How can a small protein hold on to a surface made largely of loops? This site mixes exposed tryptophans, backbone groups and charged side chains, so a binder must cover nonpolar surface while replacing the hydrogen bonds that polar groups would otherwise make with water. The target is a thioredoxin domain-containing protein from Bacteroidota, possibly a single domain of it, and the binder is a 64-residue minibinder. All structures here are models, and the effects on binding are computed estimates that no experiment has tested.

Target sequence: MKTKSVLIVCLCFFFISVNAQTNTQETADAVMSKAYAQAKKENKKVLLMFHASWCGWCKRMDANMEKPEVKPYFDKNFVITHLTVLEAKDKKHLENPGAMQMMEKYKGGNSGIPYWLIFNSKGKLLADSRDDAGQNLGCPASEKEVSAFLKKLRKTTRISAKERAAVSKAFIIKE

Starting binder: QPPPDPWPYDNPSAEFKRELERRGFEALPEALPGGRTRIAVPVPDGADPEEVRRRADAIRREVE

The predicted pose of the binder on its target:
């Protein structure tokens, strides 16, 4: 009796597929779903920043929000979350799947990073990082840019005069 | 050793960005204060960082 040898090619195909699929980051939708649930529980807004490992001004914005004089305001009002986009080819595994499409959906596709959005806890967009001319504030640094940022913070949260002064001091780069 | 930081190019023309990409470079946008932009040109794994810079600089001179 001749037994048919079944050629199992699936192992090589399976091995190649596993090696080609090295991205282990949560999807943009999963990250945002968790952020909205936390914001609802804590009665906060969501501040989403699109960022990348190479982005110095993204790191500066995070550092500014961590300064002691402003951290209590940001922690009280926001679930701060990040989505990684625009990584170099050899670092694409750092990106959240769907994050670039989400950045494009929210009008940030040509803005560069940091690009940030403020949502309520139900996922409604309340503000983005673009000024009235459509130009991305990024990490606000001039008096004019920080003034525009403060208008967005006043629109989306309760912010005192003392807190606004602290934000101005934390963000404005003189000279 | 981690690769060097991407080479920064402030206020790139559309022509410079297009030509970089045409020649196989990446051109990653960063927002700068004052409404300006920067592109970051990463150094591929195994490439000489200074050769990447020299080539990108030469492309800028050709098109700007």
């Amino acid at each position: 009796m001749k037994t048919k040898s079944v050629l199992i090619v699936c192992l090589c195909f399976f091995f190649i597929s596993v090696n080609a699929q090295t991205n282990t980051q949560e999807t943009a939708d999963a990250v945002m779903s968790k952020a909205y649930a936390q914001a609802k529980k804590e009665n906060k807004k969501v501040l989403l920043m699109f960022h990348a490992s190479w982005c110095g001004w993204c790191k500066r914005m995070d550092a500014n929000m961590e300064k002691p004089e402003v951290k209590p305001y940001f922690d009280k009002n926001f679930v701060i979350t990040h989505l990684t986009v625009l990584e170099a080819k050899d670092k694409k595994h750092l990106e959240n799947p769907g994050a670039m499409q989400m950045m494009e959906k929210y009008k940030g596709g040509n803005s560069g990073i940091p690009y940030w959005l403020i949502f309520n806890s139900k996922g409604k967009l309340l503000a983005d990082s673009r000024d009235d001319a459509g130009q991305n504030l990024g990490c606000p640094a001039s008096e004019k840019e920080v003034s525009a940022f403060l208008k967005k913070l006043r629109k989306t949260t309760r912010i005192s005069a003392k807190e606004r002064a602290a934000v101005s001091k934390a963000f404005i780069i003189k000279e | 050793q981690p690769p060097p930081d991407p080479w920064p190019y402030d206020n790139p023309s559309a022509e410079f960005k297009r030509e970089l990409e045409r020649r196989g470079f990446e051109a990653l946008p960063e927002a700068l204060p004052g409404g300006r932009t920067r592109i970051a040109v990463p150094v591929p794994d195994g490439a000489d960082p200074e050769e990447v810079r020299r080539r990108a600089d030469a492309i800028r001179r050709e098109v700007e």

In the starting model, the binder's second strand runs along the site, its Pro29 and Ala31 forming backbone hydrogen bonds with target Ile113. Each variant is made from, and compared with, the best design so far.

## Positions 30 and 45

What does E30D+D45N do? Predicted affinity decreases sharply, and no reliable bound arrangement emerges. Binder Glu30, in the second strand, lies against target Trp54, Cys55 and Trp57 and hydrogen-bonds to the backbone of Gly56 and Trp57. Aspartate may be too short to reach. Asn45 removes a loop charge near target Asp90, but its effect cannot be separated.

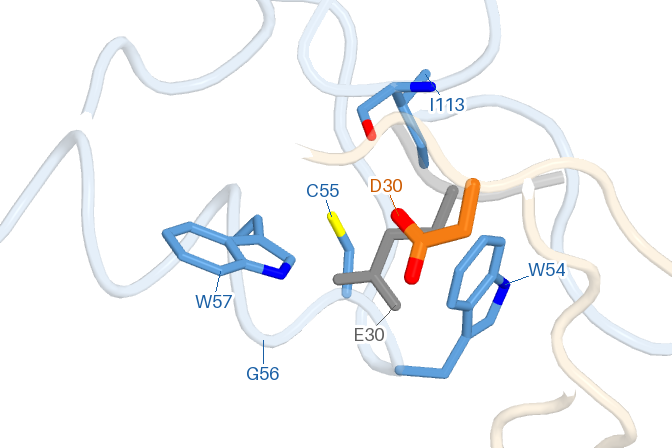
E30D beside target Trp54, Cys55, Gly56 and Trp57, with the old side chain gray, the new one orange and target residues blue. Only one of the repeated predictions is pictured each time, with dashes for its possible hydrogen bonds; the text counts only contacts that most of the models share.

## Positions 26 and 29

How does E26V+P29N fare? It is predicted to bind far worse, with no dependable placement on the target. Valine cannot reproduce the hydrogen bond from the binder's loop residue Glu26 to the backbone of target Lys89. Asparagine puts a polar group where Pro29 rests on target Leu86 and Gly112. Either could be responsible.

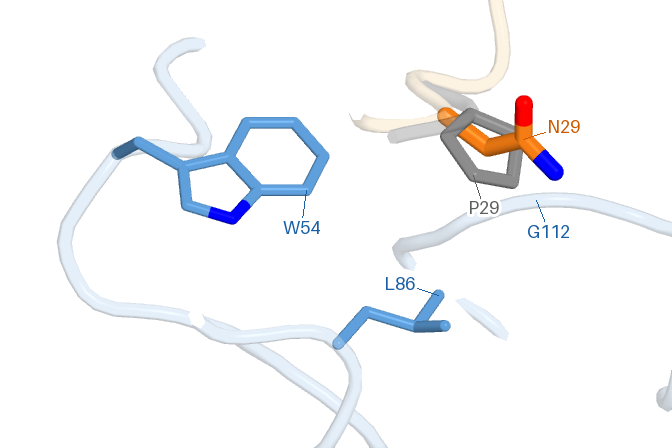
P29N with target Trp54, Leu86 and Gly112.

## Positions 3 and 32

What comes of P3Y+L32I? Predicted affinity increases, and this becomes the best design so far. In the binder's second strand, Leu32 only grazes target Trp57, whereas Ile32 packs against it, though binder Asp45 stops packing against target Asp90. Isoleucine's branched shape suits strands and plausibly fits the ring better. Position 3 has no lasting target contact either way, but may contribute indirectly.

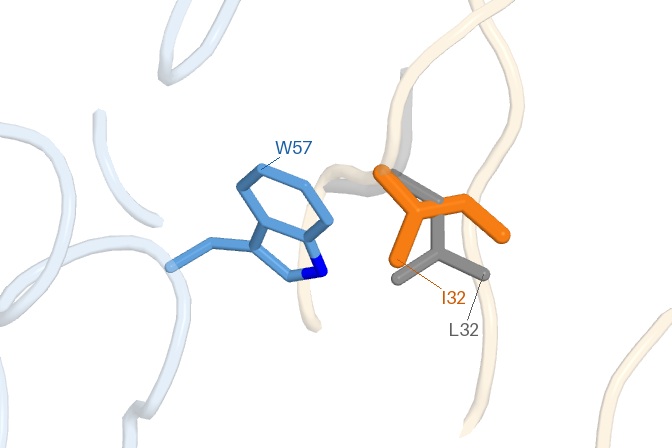
L32I next to target Trp57.

## Positions 28 and 35

How does the calculation treat L28S+G35A? It strongly disfavors the pair and cannot place the binder with confidence. Serine removes most of the nonpolar strand side chain that covers target Trp54 and Ala88. Binder Gly35 now makes a backbone hydrogen bond to target Glu145, and alanine may restrict the loop shape this requires.

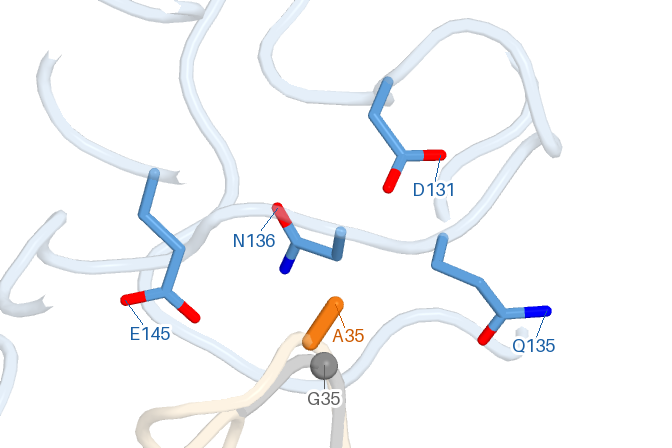
G35A near target Gln135, Asn136 and Glu145.

## Positions 8 and 26

What happens with P8S+E26D? The variant is predicted to bind better, and both mutations are kept. Binder Asp26 preserves glutamate's contacts with target Ala88 and Lys89 and adds a salt bridge to Lys89. The shorter side chain may position the charge better. Binder Gly24 also gains a backbone hydrogen bond to Lys89, and Leu28 reaches target Leu86, while Pro42 replaces Pro6 against target Trp54. Position 8, in the first strand, stays out of steady contact.

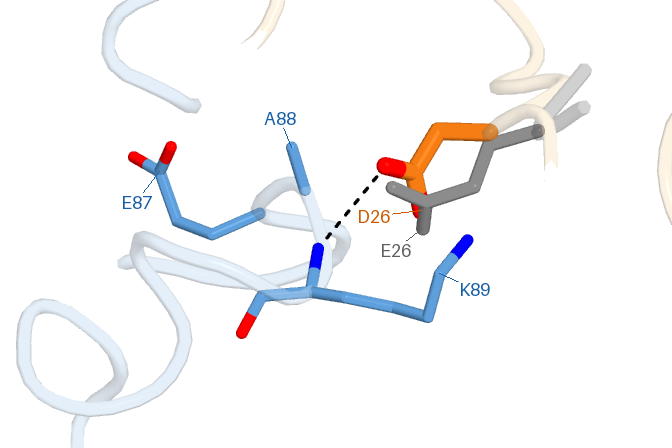
E26D with target Glu87, Ala88 and Lys89.

## Positions 26 and 28

Where does D26V+L28I lead? To a large decrease in predicted affinity, with no trustworthy model of the complex. Valine at binder position 26 can form neither the salt bridge nor the side-chain hydrogen bond with target Lys89. Isoleucine remains nonpolar, but branches closer to the backbone and may not fit leucine's place among target Trp54, Leu86 and Ala88.

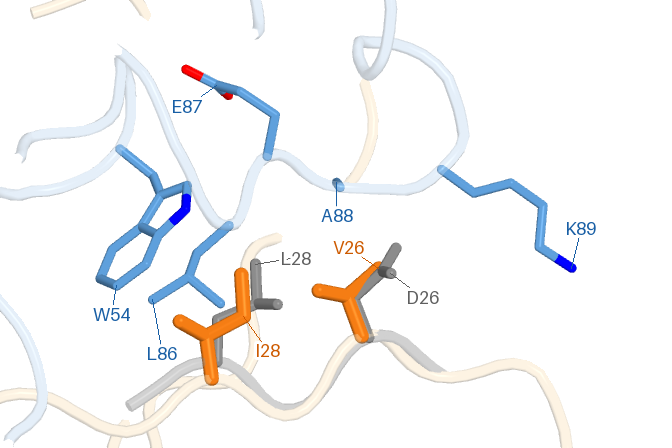
L28I and D26V near target Trp54, Leu86, Ala88 and Lys89.

## Positions 6 and 25

What is the effect of P6Y+F25H? Predicted affinity is essentially unchanged, so the pair is not adopted. Unlike proline, Tyr6 in the binder's first strand lies against target Trp54 and hydrogen-bonds to its backbone. Binder Pro42 loses contact with that tryptophan, which may offset the gain. In the loop, His25 only brushes target Lys89, as phenylalanine does.

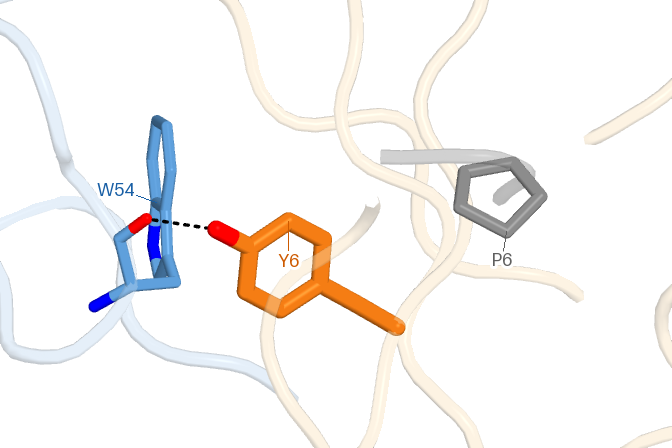
P6Y beside target Trp54, with the old binder overlaid on the new pose.

## Positions 14 and 32

How does A14P+I32L compare? It is predicted to bind worse. Returning binder position 32 to leucine leaves only glancing contact with target Trp57 and Glu145, a plausible cost even though binder Gly35 gains a backbone hydrogen bond to target Gln135. Position 14, in the first helix, has no steady target contact before or after.

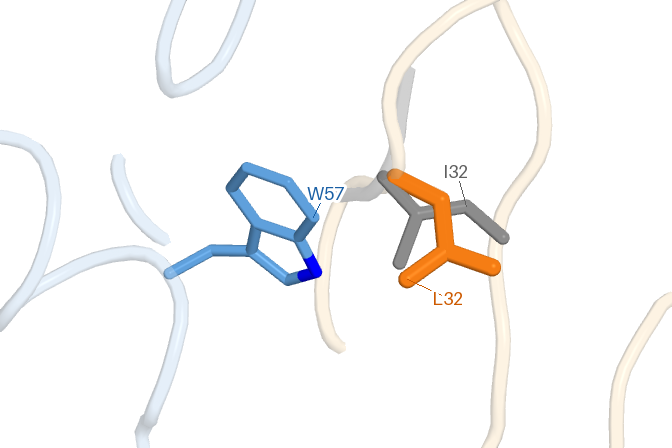
I32L next to target Trp57.

## Positions 29 and 31

What follows from P29V+A31L? Predicted affinity falls steeply, although both binder positions keep their backbone hydrogen bonds to target Ile113. Val29 retains target Gly112 but loses Leu86, while the bulkier Leu31 reaches target Asn136. Binder Gly35 gains a bond to target Gln135, but Leu28 leaves target Leu86 and Pro42 leaves Trp54. Strand pairing apparently needs well-fitted side chains around it.

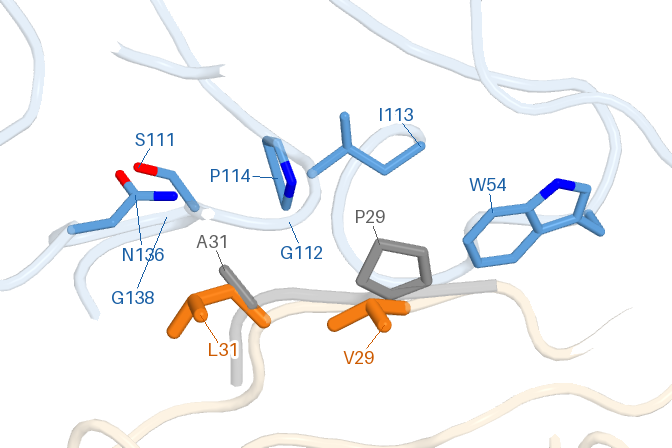
A31L and P29V with target Trp54, Gly112, Ile113 and Asn136.

## Positions 26 and 32

What does D26E+I32A change? The calculation disfavors it. Binder Glu26 keeps the charge but loses the salt bridge to target Lys89, and the contacts that arrived with Asp26, from binder Gly24, Leu28 and Pro42, disappear too. The small Ala32 hardly reaches target Trp57. Both losses probably matter, despite a new bond between binder Gly35 and target Gln135.

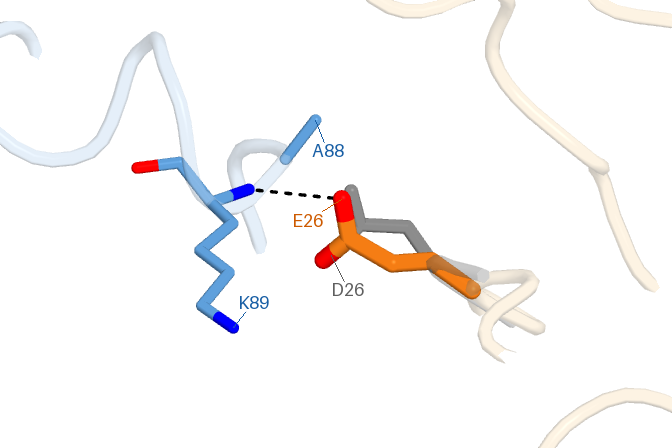
D26E with target Ala88 and Lys89.

## Positions 26 and 35

How does D26I+G35A turn out? It is predicted to bind much worse, and its placement is uncertain. Isoleucine offers target Lys89 no charge or side-chain hydrogen bond, while alanine adds a methyl group to the binder loop that meets target Glu145. G35A appears in another heavy loss, but again with a partner, so its own cost is unknown.

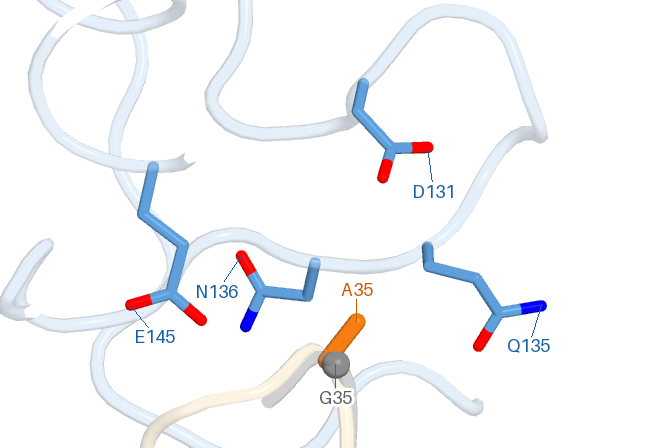
G35A near target Asp131, Gln135, Asn136 and Glu145.

## Positions 26, 30 and 35

What about D26H+E30K+G35T? Predicted affinity drops greatly, leaving no convincing complex. Histidine removes the negative charge facing target Lys89. Lysine puts a hydrogen-bond donor where binder Glu30 presumably accepts bonds from the backbone NH groups of target Gly56 and Trp57, at the start of a helix. Threonine also crowds the glycine loop, and any of these could explain the loss.

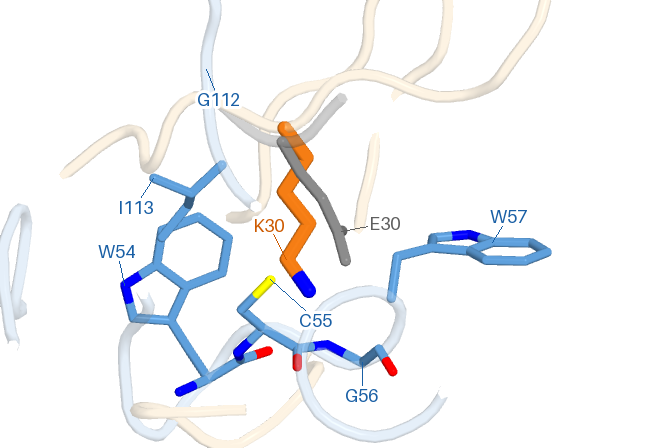
E30K near target Trp54, Cys55, Gly56 and Trp57, with the variant overlaid on the earlier design's pose.

## Positions 30 and 35

What results from E30P+G35D? The pair is heavily disfavored by the calculation, which finds no well-defined binding mode. Proline lacks the carboxylate with which binder Glu30 engages the target backbone, and it may distort the strand. Aspartate at binder position 35 brings a negative charge close to target Glu145, where repulsion is likely.

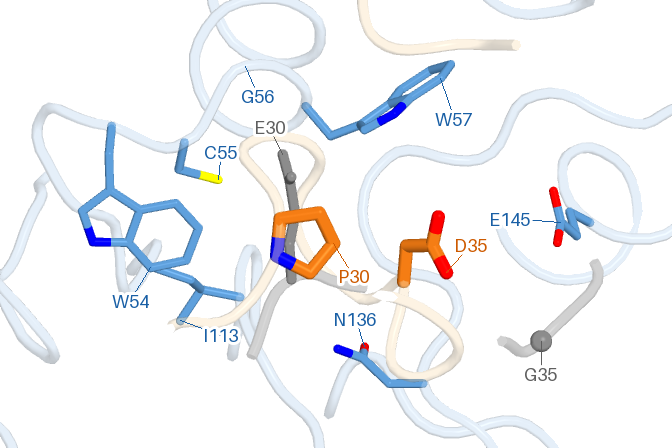
E30P and G35D near target Gly56, Trp57 and Glu145, with the variant overlaid on the earlier design's pose.

## Positions 1, 28 and 29

How is Q1M+L28M+P29D predicted to bind? Worse than the best design so far. Binder Met28 retains leucine's contacts with target Trp54, Leu86 and Ala88, and position 1 stays out of steady contact. Asp29 keeps the backbone bond to target Ile113 but gives up proline's packing against Leu86 and Gly112, making it the likeliest cause. Binder Pro42 also leaves target Trp54.

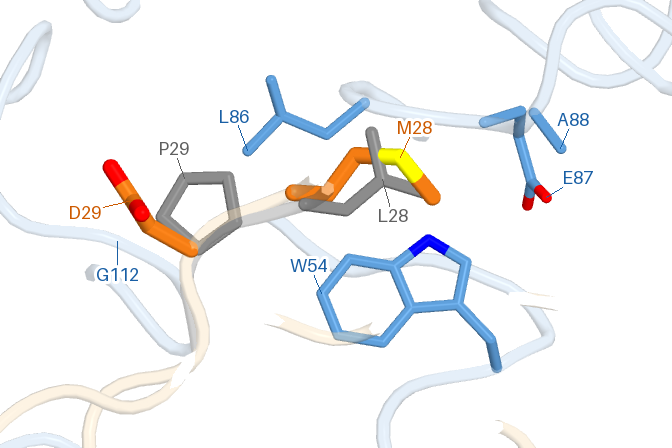
L28M and P29D with target Trp54, Leu86, Ala88 and Gly112.

## Positions 29 and 30

What does P29D+E30A do to the interface? Predicted affinity decreases by a wide margin. Binder Ala30 touches target Trp54 but loses Cys55 and the hydrogen bonds to Gly56 and Trp57. Asp29 now merely skims the target, without its bond to Ile113, and binder Gly35 releases target Glu145. The milder loss in the other P29D variant suggests that Glu30 helps seat the whole strand.

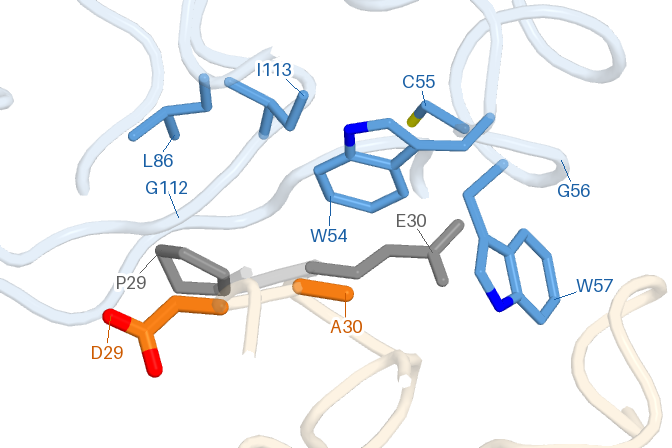
E30A and P29D with target Trp54, Gly56, Trp57, Leu86 and Ile113.

## Positions 27 and 31

How does A27V+A31S perform? It is predicted to bind worse. Binder Ser31 keeps the backbone bond to target Ile113, packs against Gly112 and adds hydrogen bonds to the Gly112 backbone and Asn136. Loop position 27 has no steady target contact either way. These contacts do not explain the decrease, but they show that extra hydrogen bonds need not raise predicted affinity.

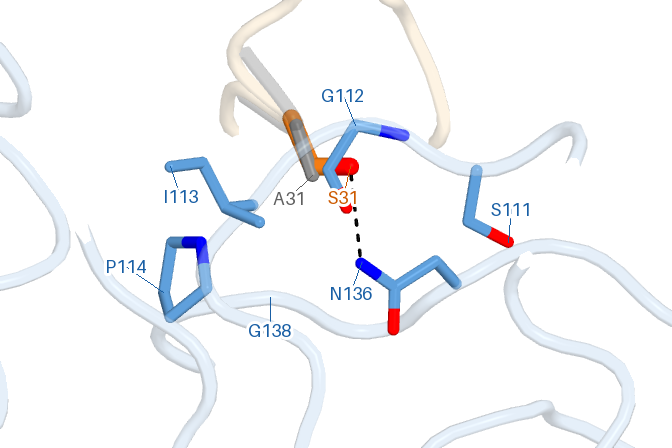
A31S with target Gly112, Ile113 and Asn136.

## Positions 6, 11 and 25

What happens with P6Y+N11D+F25H? Predicted affinity increases, and all three mutations are carried forward. Binder Tyr6 again packs against target Trp54 and bonds to its backbone as Pro42 withdraws, and His25 still only brushes target Lys89. Since P6Y+F25H alone makes little difference, N11D appears to tip the balance. This loop position has no steady target contact, so the reason is unclear.

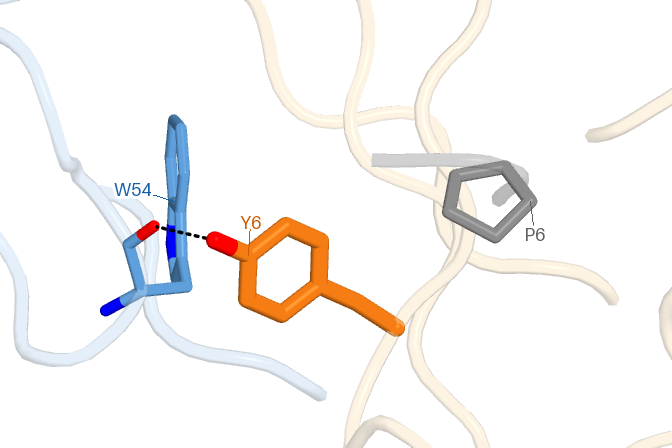
P6Y beside target Trp54, with the old binder overlaid on the new pose.

## Positions 14 and 37

What is the outcome of A14P+T37S? Predicted affinity stays about level, and neither mutation is kept. Neither binder position, in the first helix and third strand respectively, contacts the target steadily before or after. The apparent tolerance of Pro14 suggests that I32L accounts for the earlier loss with A14P+I32L.

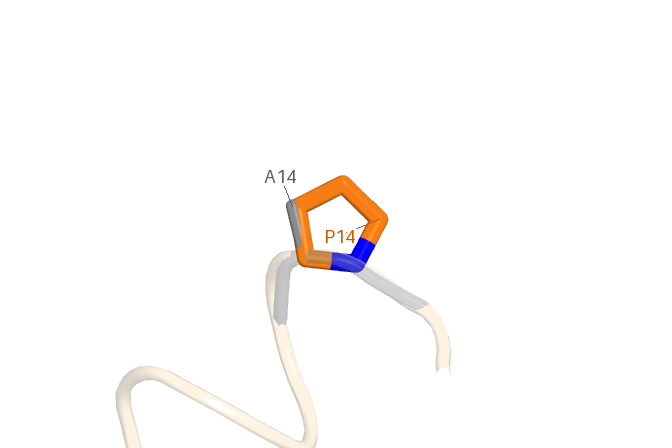
A14P, with no target residue close enough to be drawn.

## The resulting design

The best design overall carries P3Y+P6Y+P8S+N11D+F25H+E26D+L32I. It is predicted to bind far better than the starting binder, and its interface is modeled with confidence.

Final binder: QPYPDYWSYDDPSAEFKRELERRGHDALPEAIPGGRTRIAVPVPDGADPEEVRRRADAIRREVE

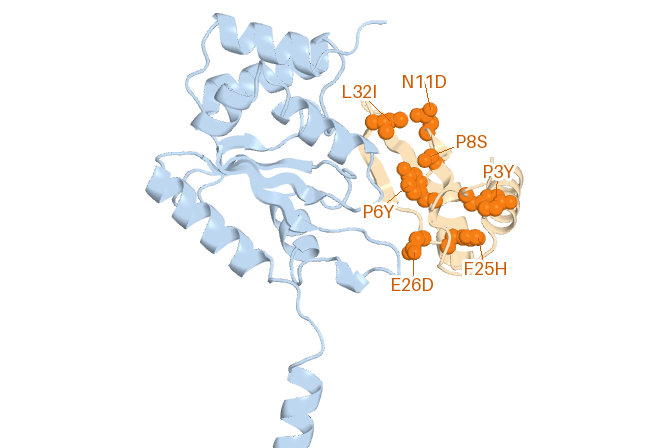
The whole final complex, with the target pale blue, the binder pale orange and the side chains that differ from the start shown as orange spheres.

## What this target wants

The predictions favor a binder strand that pairs with target Ile113 through positions 29 and 31, with proline at 29 against target Leu86 and Gly112 and a small alanine at 31. On the same strand, they favor leucine at 28 to cover target Trp54, Leu86 and Ala88, glutamate at 30 to reach the backbone of target Gly56 and Trp57, and isoleucine at 32 against target Trp57.

In the flanking loops, the models prefer aspartate at binder position 26 for target Lys89, and keep Pro33 against target Trp57 and Gly34 and Gly35 beside target Glu145. Binder Tyr6 adds cover for target Trp54, though its predicted benefit appears only alongside Asp11.

The calculations argue against removing the charge at 26, replacing Glu30, putting polar residues at 28 or 29, enlarging 31, or adding a side chain at 35. Because these mutations come in combinations, the warnings are inferences from the pattern across variants.